# Review of a minibinder against a Rhodococcus deaminase domain

The surface covered by the binder was one face of a helix near the target's N-terminus, together with a neighboring loop and the start of a strand. It mixed small hydrophobic patches with threonines, histidines and charged side chains. The target was the cytidine and deoxycytidylate deaminase zinc-binding region from Rhodococcus, and the binder was a 71-residue helical miniprotein.

Target sequence: MNPAGSTVGEATDRTHLLHTLDLARTARADGNRPFGSLLVDAAGIVVLTATNTAVTDRDVTAHAETNVVRAASASRWASTLASTTLYSSAEPCPMCAGAIYLSGIGRVVYALAAKDLASFPGASDQVRTIPTPMAEVLAGGDGRPEIRHHPMGQAALEPHVDYWTGQAR

Starting binder: MSRAQRLYLAFLRALESGDPDRAVRAFKRARRAVRREPGADDIFFVSASAMRRFLAELSPEEREEALRRLR

Predicted structure:
């Protein structure tokens, strides 16, 4: 038996990431940045979803991932977060990486690497970023989550097409 | 994006509506598409889990009717 690398959750990672990309499109349609995240329990059930709400909440920290962590910590799932997986449409930034670490969420899977996001025209002008990858941010942490990049090809890029040019944030 | 993937996303929107009739119709379309698409088992498993959770939140009468229509 392979205890960590071939769970049922890994078999469904692509489908959950597809859901986060749809959440990213929703965030954009609502006037926020195109990012979506969700939390899946040990049974493979989506228990929480979130989008970026930084513009509509007037809160620069209201990333999709921090919105999930905040809700999860306040919920009945708070005592079982080590068995959950957080899925995100993009690689969590250093702020979100810290939030995820502190929450005790056991596994993180993301579709779009931060380096690929940074290559979009206008992105570096519109967003203050720290370029350190999540895995590096958490490298010294005991009990840090398992981190997986699951590429989704062009599907991961689509919510960002024509988004970052002209944005004032 | 494959047909099974598109129908899965439509099923998610149907679940958000809270309407059992929409959820059942969207689930059946997604299930049919998965049966025709090699390698779409992950969509089936996730969809079935989501439908089971949705059904558990319905009244007993609504749940019984939804189960009847899913056959």
């Amino acid at each position: 038996m392979n205890p960590a690398g071939s769970t049922v959750g890994e078999a469904t990672d692509r489908t959950h990431l597809l859901h986060t990309l749809d959440l990213a499109r929703t965030a954009r349609a609502d006037g926020n940045r195109p990012f979506g995240s969700l939390l899946v329990d040990a049974a493979g059930i989506v228990v929480l979803t979130a989008t970026n709400t930084a513009v509509t909440d007037r809160d620069v920290t209201a990333h999709a991932e921090t919105n999930v962590v905040r809700a999860a910590s306040a919920s009945r799932w708070a005592s079982t977060l080590a068995s959950t997986t957080l899925y995100s449409s993009a690689e969590p930034c250093p702020m979100c990486a810290g939030a995820i670490y502190l929450s005790g969420i056991g596994r993180v899977v993301y579709a779009l690497a931060a380096k690929d996001l940074a290559s979009f025209p206008g992105a570096s002008d519109q967003v203050r970023t720290i370029p350190t990858p999540m895995a590096e941010v958490l490298a010294g942490g005991d009990g840090r989550p398992e981190i997986r990049h699951h590429p989704m090809g062009q599907a991961a890029l689509e919510p960002h097409v024509d988004y970052w040019t002209g944005q004032a944030r | 994006m494959s047909r099974a993937q598109r129908l899965y996303l439509a099923f998610l929107r149907a679940l958000e509506s809270g309407d059992p009739d929409r959820a059942v119709r969207a689930f059946k379309r997604a299930r049919r598409a998965v049966r025709r698409e090699p390698g779409a088992d992950d969509i089936f498993f996730v969809s079935a889990s989501a439908m089971r959770r949705f059904l558990a939140e319905l009244s007993p009468e609504e749940r019984e009717e939804a189960l009847r229509r899913l056959r």

Every structure described here, and every gain or loss, was estimated by computation and not measured.

At the start, the binder's first helix laid Q5 on target L18, Y8 on T15, L9 on L18 and D22, and L12 on H19, while R13 formed a salt bridge with D22. From the binder's third helix, D42 and V46 met the beginning of the target helix, and R53 reached the target loop. Each candidate was built on the reference, meaning the best design up to that point, and compared with it. Substitutions always refer to the binder.

## The target helix from T12 to D22

L9A+V46E made the modelled interaction much weaker, and no reliable binding pose emerged. Binder L9 had rested on target L18 and D22, and binder V46 on target T12, T15 and H16. Alanine would have left the first patch largely uncovered, while glutamate would have pushed a charge into the second. Either could explain the loss.

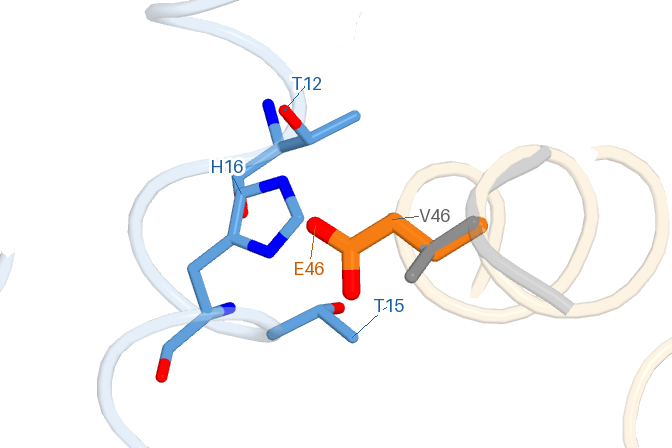
V46E overlaid on the reference pose near target T12, T15 and H16, with the old side chain gray, the new one orange and target residues blue. Dashes in these pictures mark polar contacts in a single prediction; the description keeps to bonds found in a majority of the models.

Y8R+D42E ranked far lower and could not be placed with confidence. Binder Y8 had covered target T15, while binder D42 packed on T12, paired with R14 and hydrogen-bonded to T15. Glutamate kept the charge but lengthened the reach, and arginine replaced a flat ring with a flexible cation near target R14, so both may have disturbed the fit.

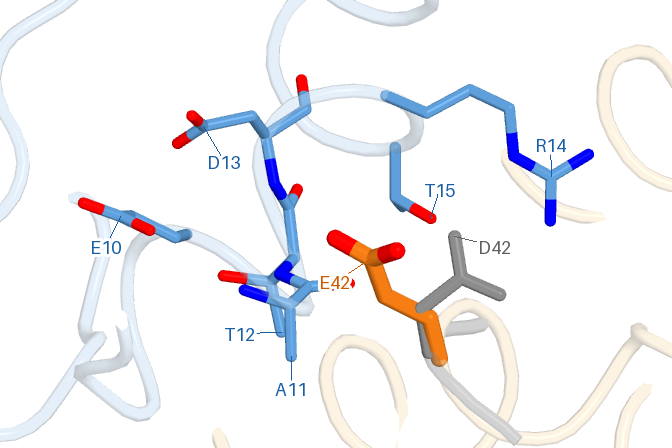
D42E on the reference pose, beside target T12, R14, T15 and their neighbors.

With L9A+V46I, predicted affinity fell steeply and the pose became uncertain. Isoleucine was a mild change for the valine lying on target T12, T15 and H16. Since both L9A candidates had fared badly, suspicion fell on the lost leucine packing against target L18 and D22, although L9A was never tested alone.

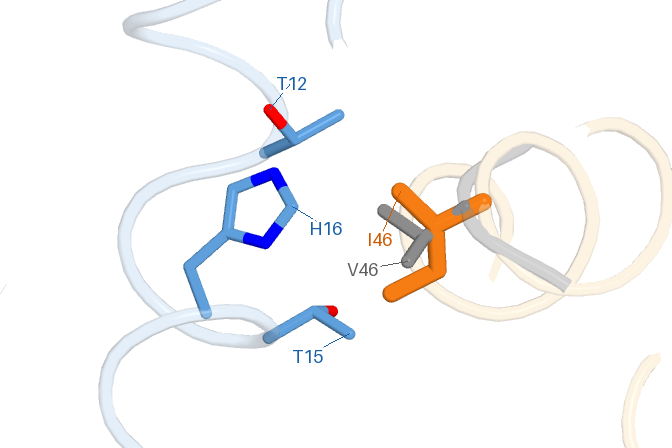
V46I superimposed on the reference pose at target T12, T15 and H16.

V46Y+R53I was computed to be strongly unfavorable, with no dependable pose. Tyrosine may have been too bulky for the valine's place against target T12, T15 and H16. Isoleucine at binder position 53 also could not supply the hydrogen bond that arginine had donated to the backbone of the target's own V46.

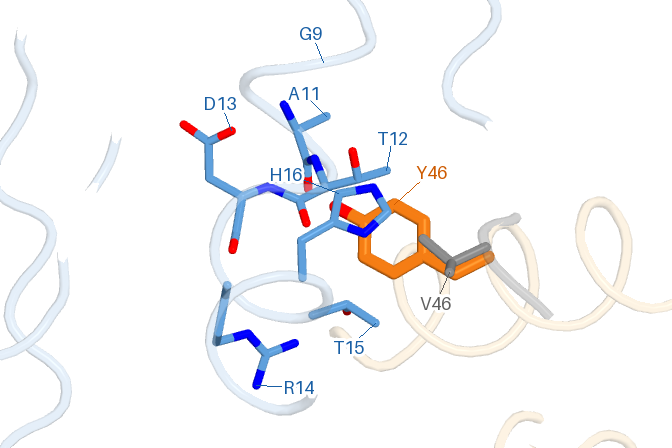
V46Y placed on the reference pose among target T12, T15, H16 and nearby residues.

Computed binding dropped sharply for L12I+D42T, which found no convincing placement. Isoleucine branches closer to the backbone than leucine and may have fitted less well against the ring of target H19. Threonine at binder position 42 meanwhile removed the charge that had paired with target R14.

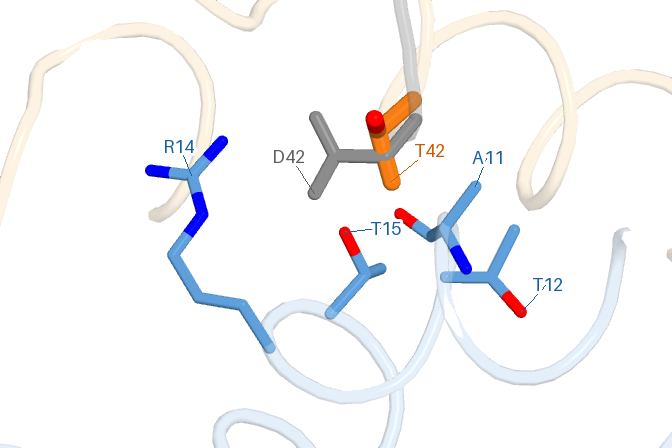
D42T overlaid on the reference pose beside target A11, T12, R14 and T15.

L12V+G39T also ranked far below the reference and lacked a trustworthy pose. Valine shortened the side chain lying on target H19. Binder G39, in a loop, had hydrogen-bonded through its backbone to target R14, and threonine might have restricted the loop shape that allowed this. The starting design remained the reference.

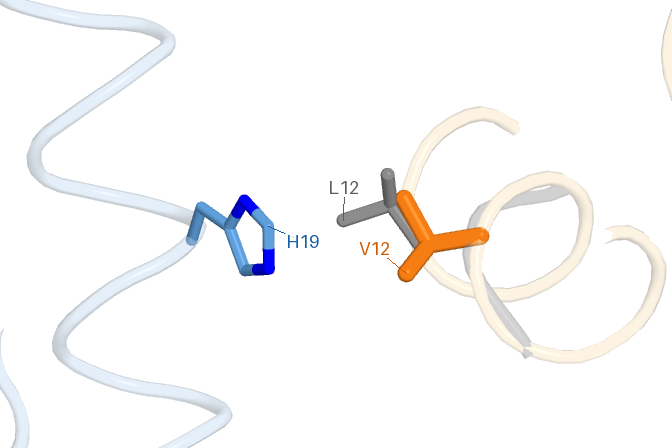
L12V on the reference pose, facing target H19.

## Around target R14, L18 and H16

Q5E+A10E raised the predicted affinity. Binder E5 kept the glutamine's packing on target L18 and added a salt bridge to target R14, while binder D42 lost its own bridge to that arginine. Binder R13 gained packing on target D22 and R25, despite sharing the latter's charge.

Binder position 10 made no steady contact before or after. The new ion pair was thus the more visible explanation, but an indirect effect of A10E could not be excluded. Both substitutions were carried into the new reference.

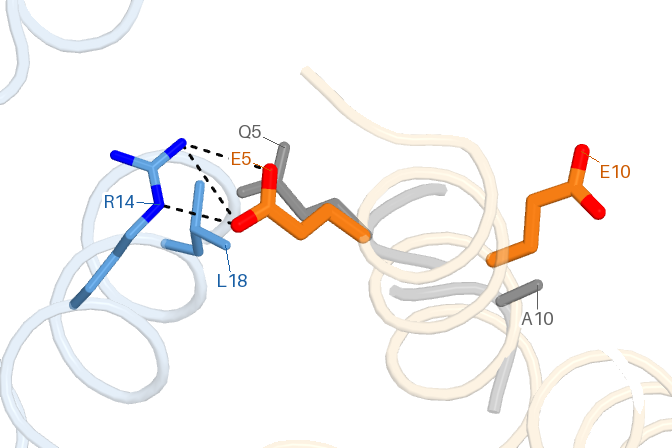
Q5E and A10E, shown with target R14 and L18.

L9E+V46Y weakened the modelled interaction greatly and left the pose unresolved. Glutamate replaced the leucine on target L18 and D22, probably bringing two acids together. Tyrosine was again a large replacement for binder V46, which in this reference packed on target T15 and H16.

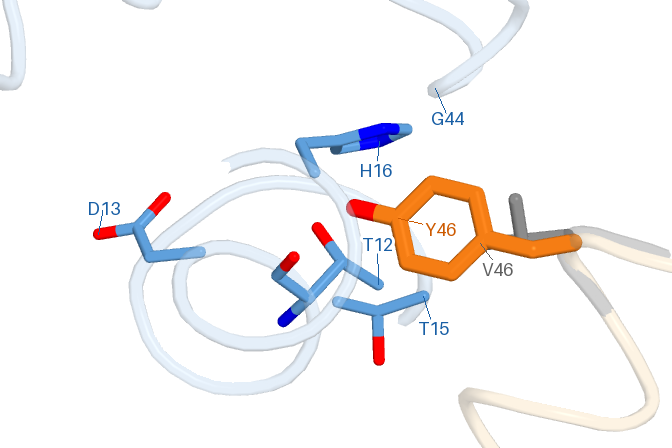
V46Y laid onto the reference pose near target T15, H16 and surrounding residues.

For L9I+V46I, computed binding went up. Binder I9 still packed on target L18 and D22, binder I46 still packed on T15 and H16, and binder E16 gained a hydrogen bond to target T26. Unchanged packing partners suggested a finer fit of similar hydrophobic side chains, though neither substitution could be credited separately.

The result showed that V46I could be accommodated, adding to the suspicion of L9A in the earlier pairing, albeit on a different background. This candidate became the reference, keeping E5 and E10.

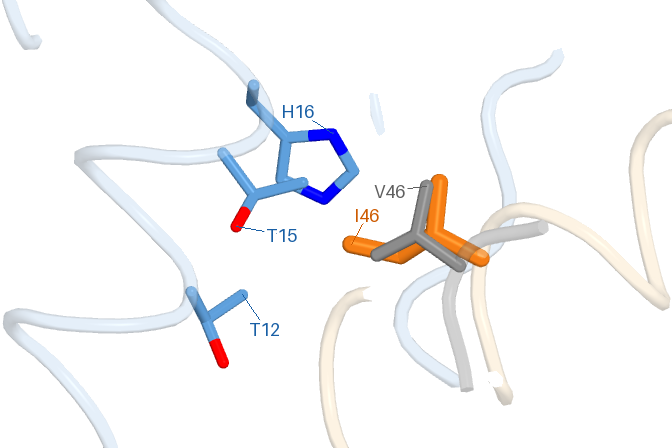
V46I against target T12, T15 and H16.

E5V+S49I was computed to be highly unfavorable and yielded no credible pose. Valine could not keep the salt bridge from binder E5 to target R14, and had less reach toward L18. Binder S49 had only grazed target I45, so isoleucine there may have added bulk where little room existed.

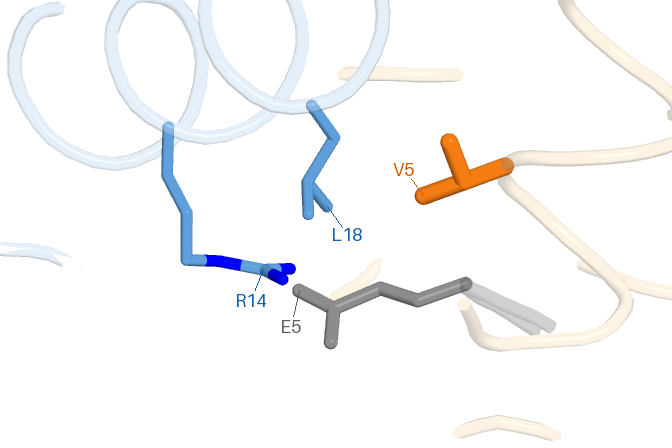
E5V beside target R14 and L18.

## The two ends of the target helix and H19

Predicted affinity fell a long way with E16G+D42Y, and the binder's placement was unclear. Binder E16 had sat near the like-charged target D22, but it also formed a salt bridge with R25 and a hydrogen bond with T26. Glycine removed both bonds and tends to loosen helices. At the other end, tyrosine may have crowded target A11 and T12, where binder D42 had packed.

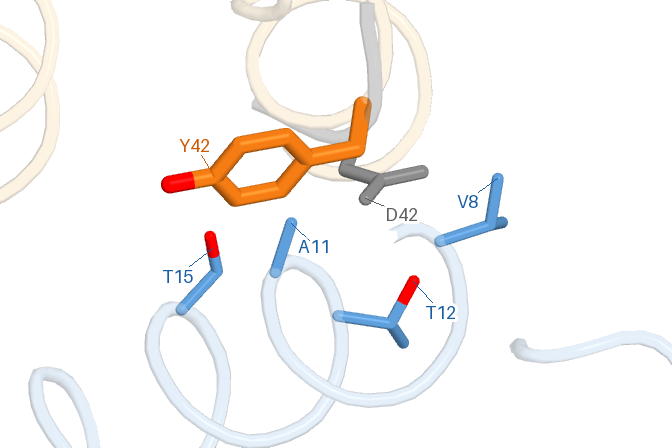
D42Y superimposed on the reference pose near target V8, A11, T12 and T15.

L12Q+I43Q ranked much lower, this time with a shifted pose. Binder Q12 still lay on target H19, and Q43 hydrogen-bonded to target T15, which I43 had hardly reached. Binder M1 gained packing on target L18, while I9 packed on H19 and E16 hydrogen-bonded to it. Binder R13 moved off target R25, and E16 away from D22.

These contacts did not explain so large a decline. One possibility was that burying two polar amides in place of hydrophobic side chains cost more than the new hydrogen bonds returned.

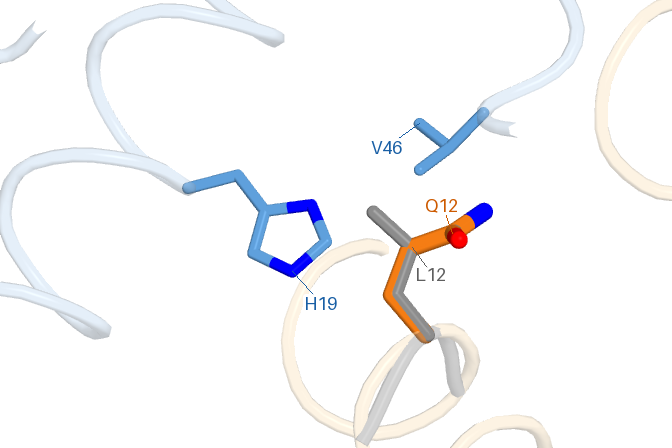
L12Q near target H19 and V46, with the old binder laid onto the new pose.

## Along the binder's first helix

The modelled interaction became far weaker with E5I+I9S, for which no pose was well supported. Isoleucine gave up the ion pair with target R14, and serine was too small and polar to replace the packing on target L18 and D22. Both of the binder's main contacts with L18 had been altered at once.

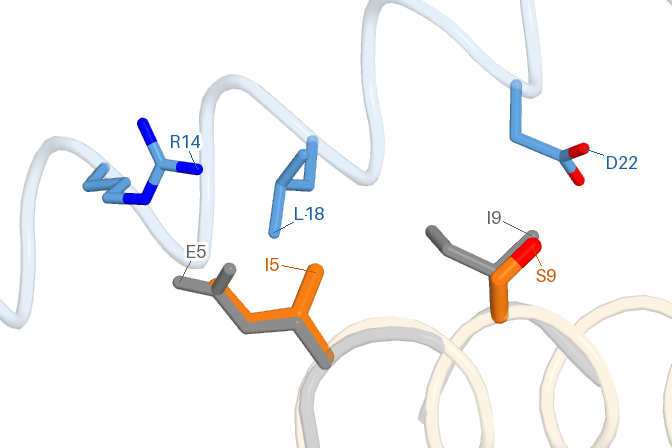
E5I and I9S on the reference pose, with target R14, L18 and D22.

E5V+Y8F sent computed binding far down and gave no reliable pose. Phenylalanine retained the ring that had covered target T15 and lost only a hydroxyl, whereas valine again removed the salt bridge to target R14. E5V was the likelier cause, but a role for the hydroxyl remained possible.

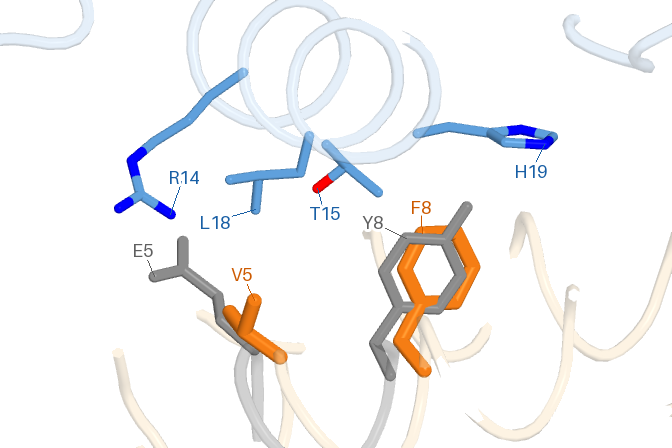
E5V and Y8F alongside target R14, T15, L18 and H19.

Y8N+L12F was strongly unfavorable in the computation, and the binder could not be positioned with confidence. Asparagine offered much less surface to target T15 than tyrosine had, while phenylalanine enlarged the side chain on target H19. Moving bulk one turn along the binder helix may have spoiled the match between the surfaces.

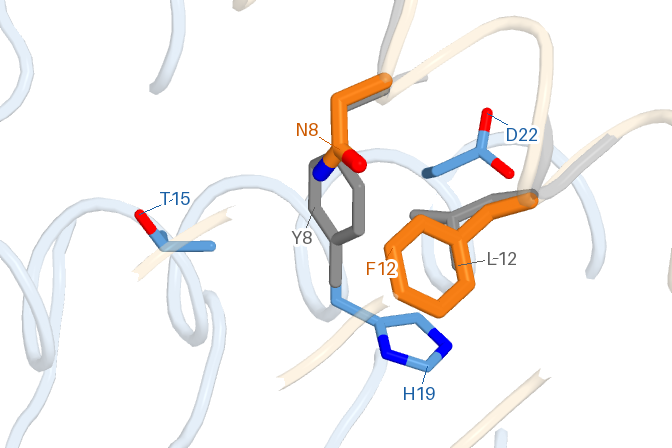
Y8N and L12F overlaid on the reference pose near target T15, H19 and D22.

E16N+I43N ranked far lower, again without a settled pose. Asparagine at binder position 16 would have eased repulsion from target D22, but it lacked the charge for R25 and perhaps the reach for T26. Binder I43 had made only slight contact with target T15, so any cost there might have come from the binder's own packing.

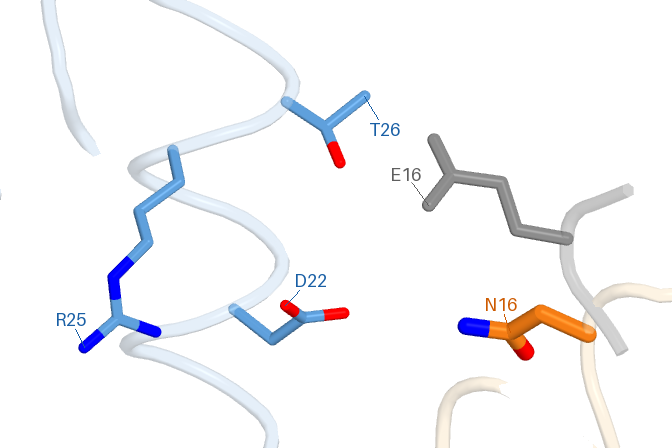
E16N facing target D22, R25 and T26.

With E5D+I9V, predicted affinity fell, though less severely, and the pose was retained. Binder D5 still paired with target R14 and packed on L18. Binder V9 kept its contact with target D22 but lost L18, which binder Y8 now touched. Each side chain had shrunk by one carbon, and the missing contact between position 9 and L18 was the most evident cost.

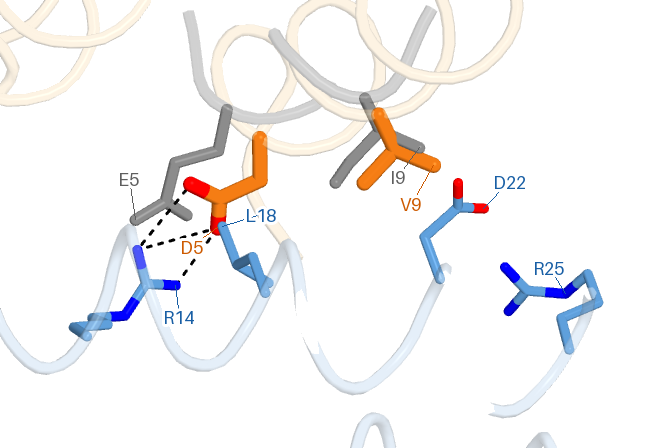
E5D and I9V with target R14, L18, D22 and R25.

M1Y+E5Q made the modelled interaction much weaker and the pose doubtful. Glutamine removed the charge facing target R14, and tyrosine put a ring where binder M1 had only brushed R14 and L18. The starting design had held a pose with Q5, so losing the salt bridge may not have been the whole explanation.

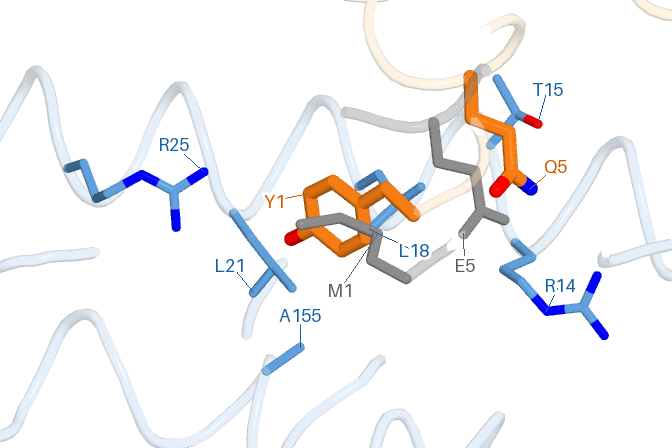
E5Q and M1Y near target R14, T15, L18, L21, R25 and A155.

Computed binding went down heavily for M1F+I9Q, which produced no convincing pose. Glutamine placed a polar amide where binder I9 had packed on target L18 and D22. Phenylalanine repeated the aromatic change at the binder's N-terminus, leaving the two effects entangled.

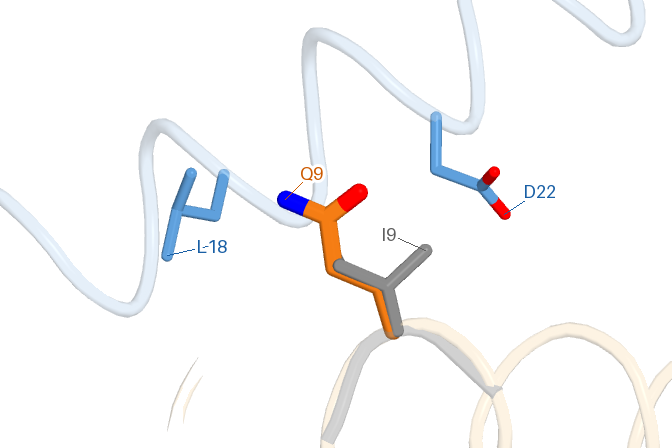
I9Q laid onto the reference pose beside target L18 and D22.

## The interface as a whole

The best design carried Q5E+L9I+A10E+V46I. It ranked far higher than the start, and its interface was predicted with confidence.

Final binder: MSRAERLYIEFLRALESGDPDRAVRAFKRARRAVRREPGADDIFFISASAMRRFLAELSPEEREEALRRLR

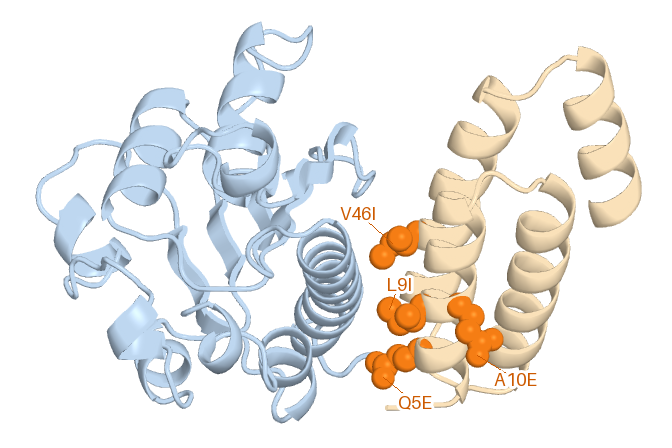
The final complex, with the target pale blue, the binder pale orange and the side chains that differ from the start as orange spheres.

The predictions favored medium-sized hydrophobic side chains in the center of this surface: isoleucine or leucine at binder position 9 over target L18 and D22, leucine at 12 on H19, and isoleucine or valine at 46 on T15 and H16. Binder Y8 added an aromatic cover for target T15.

Around that center, they favored charges matched to the target: glutamate at binder position 5 for R14, arginine at 13 for D22, and glutamate at 16 for R25 and T26. The binder's third helix completed the interface, with a compact D42 on target A11 and T12, F45 on G44 and I45, and R53 bonding to the backbone of target V46 while packing on V47.

Because substitutions came in pairs, the warnings were patterns more than single-residue rules. The predictions argued against small or polar residues at binder position 9, replacing Y8 or L12, tyrosine or glutamate at 46, and removing the acids at 5 and 16. They also discouraged replacing D42, polar residues at 43, and added bulk at the lightly contacting positions 1 and 49.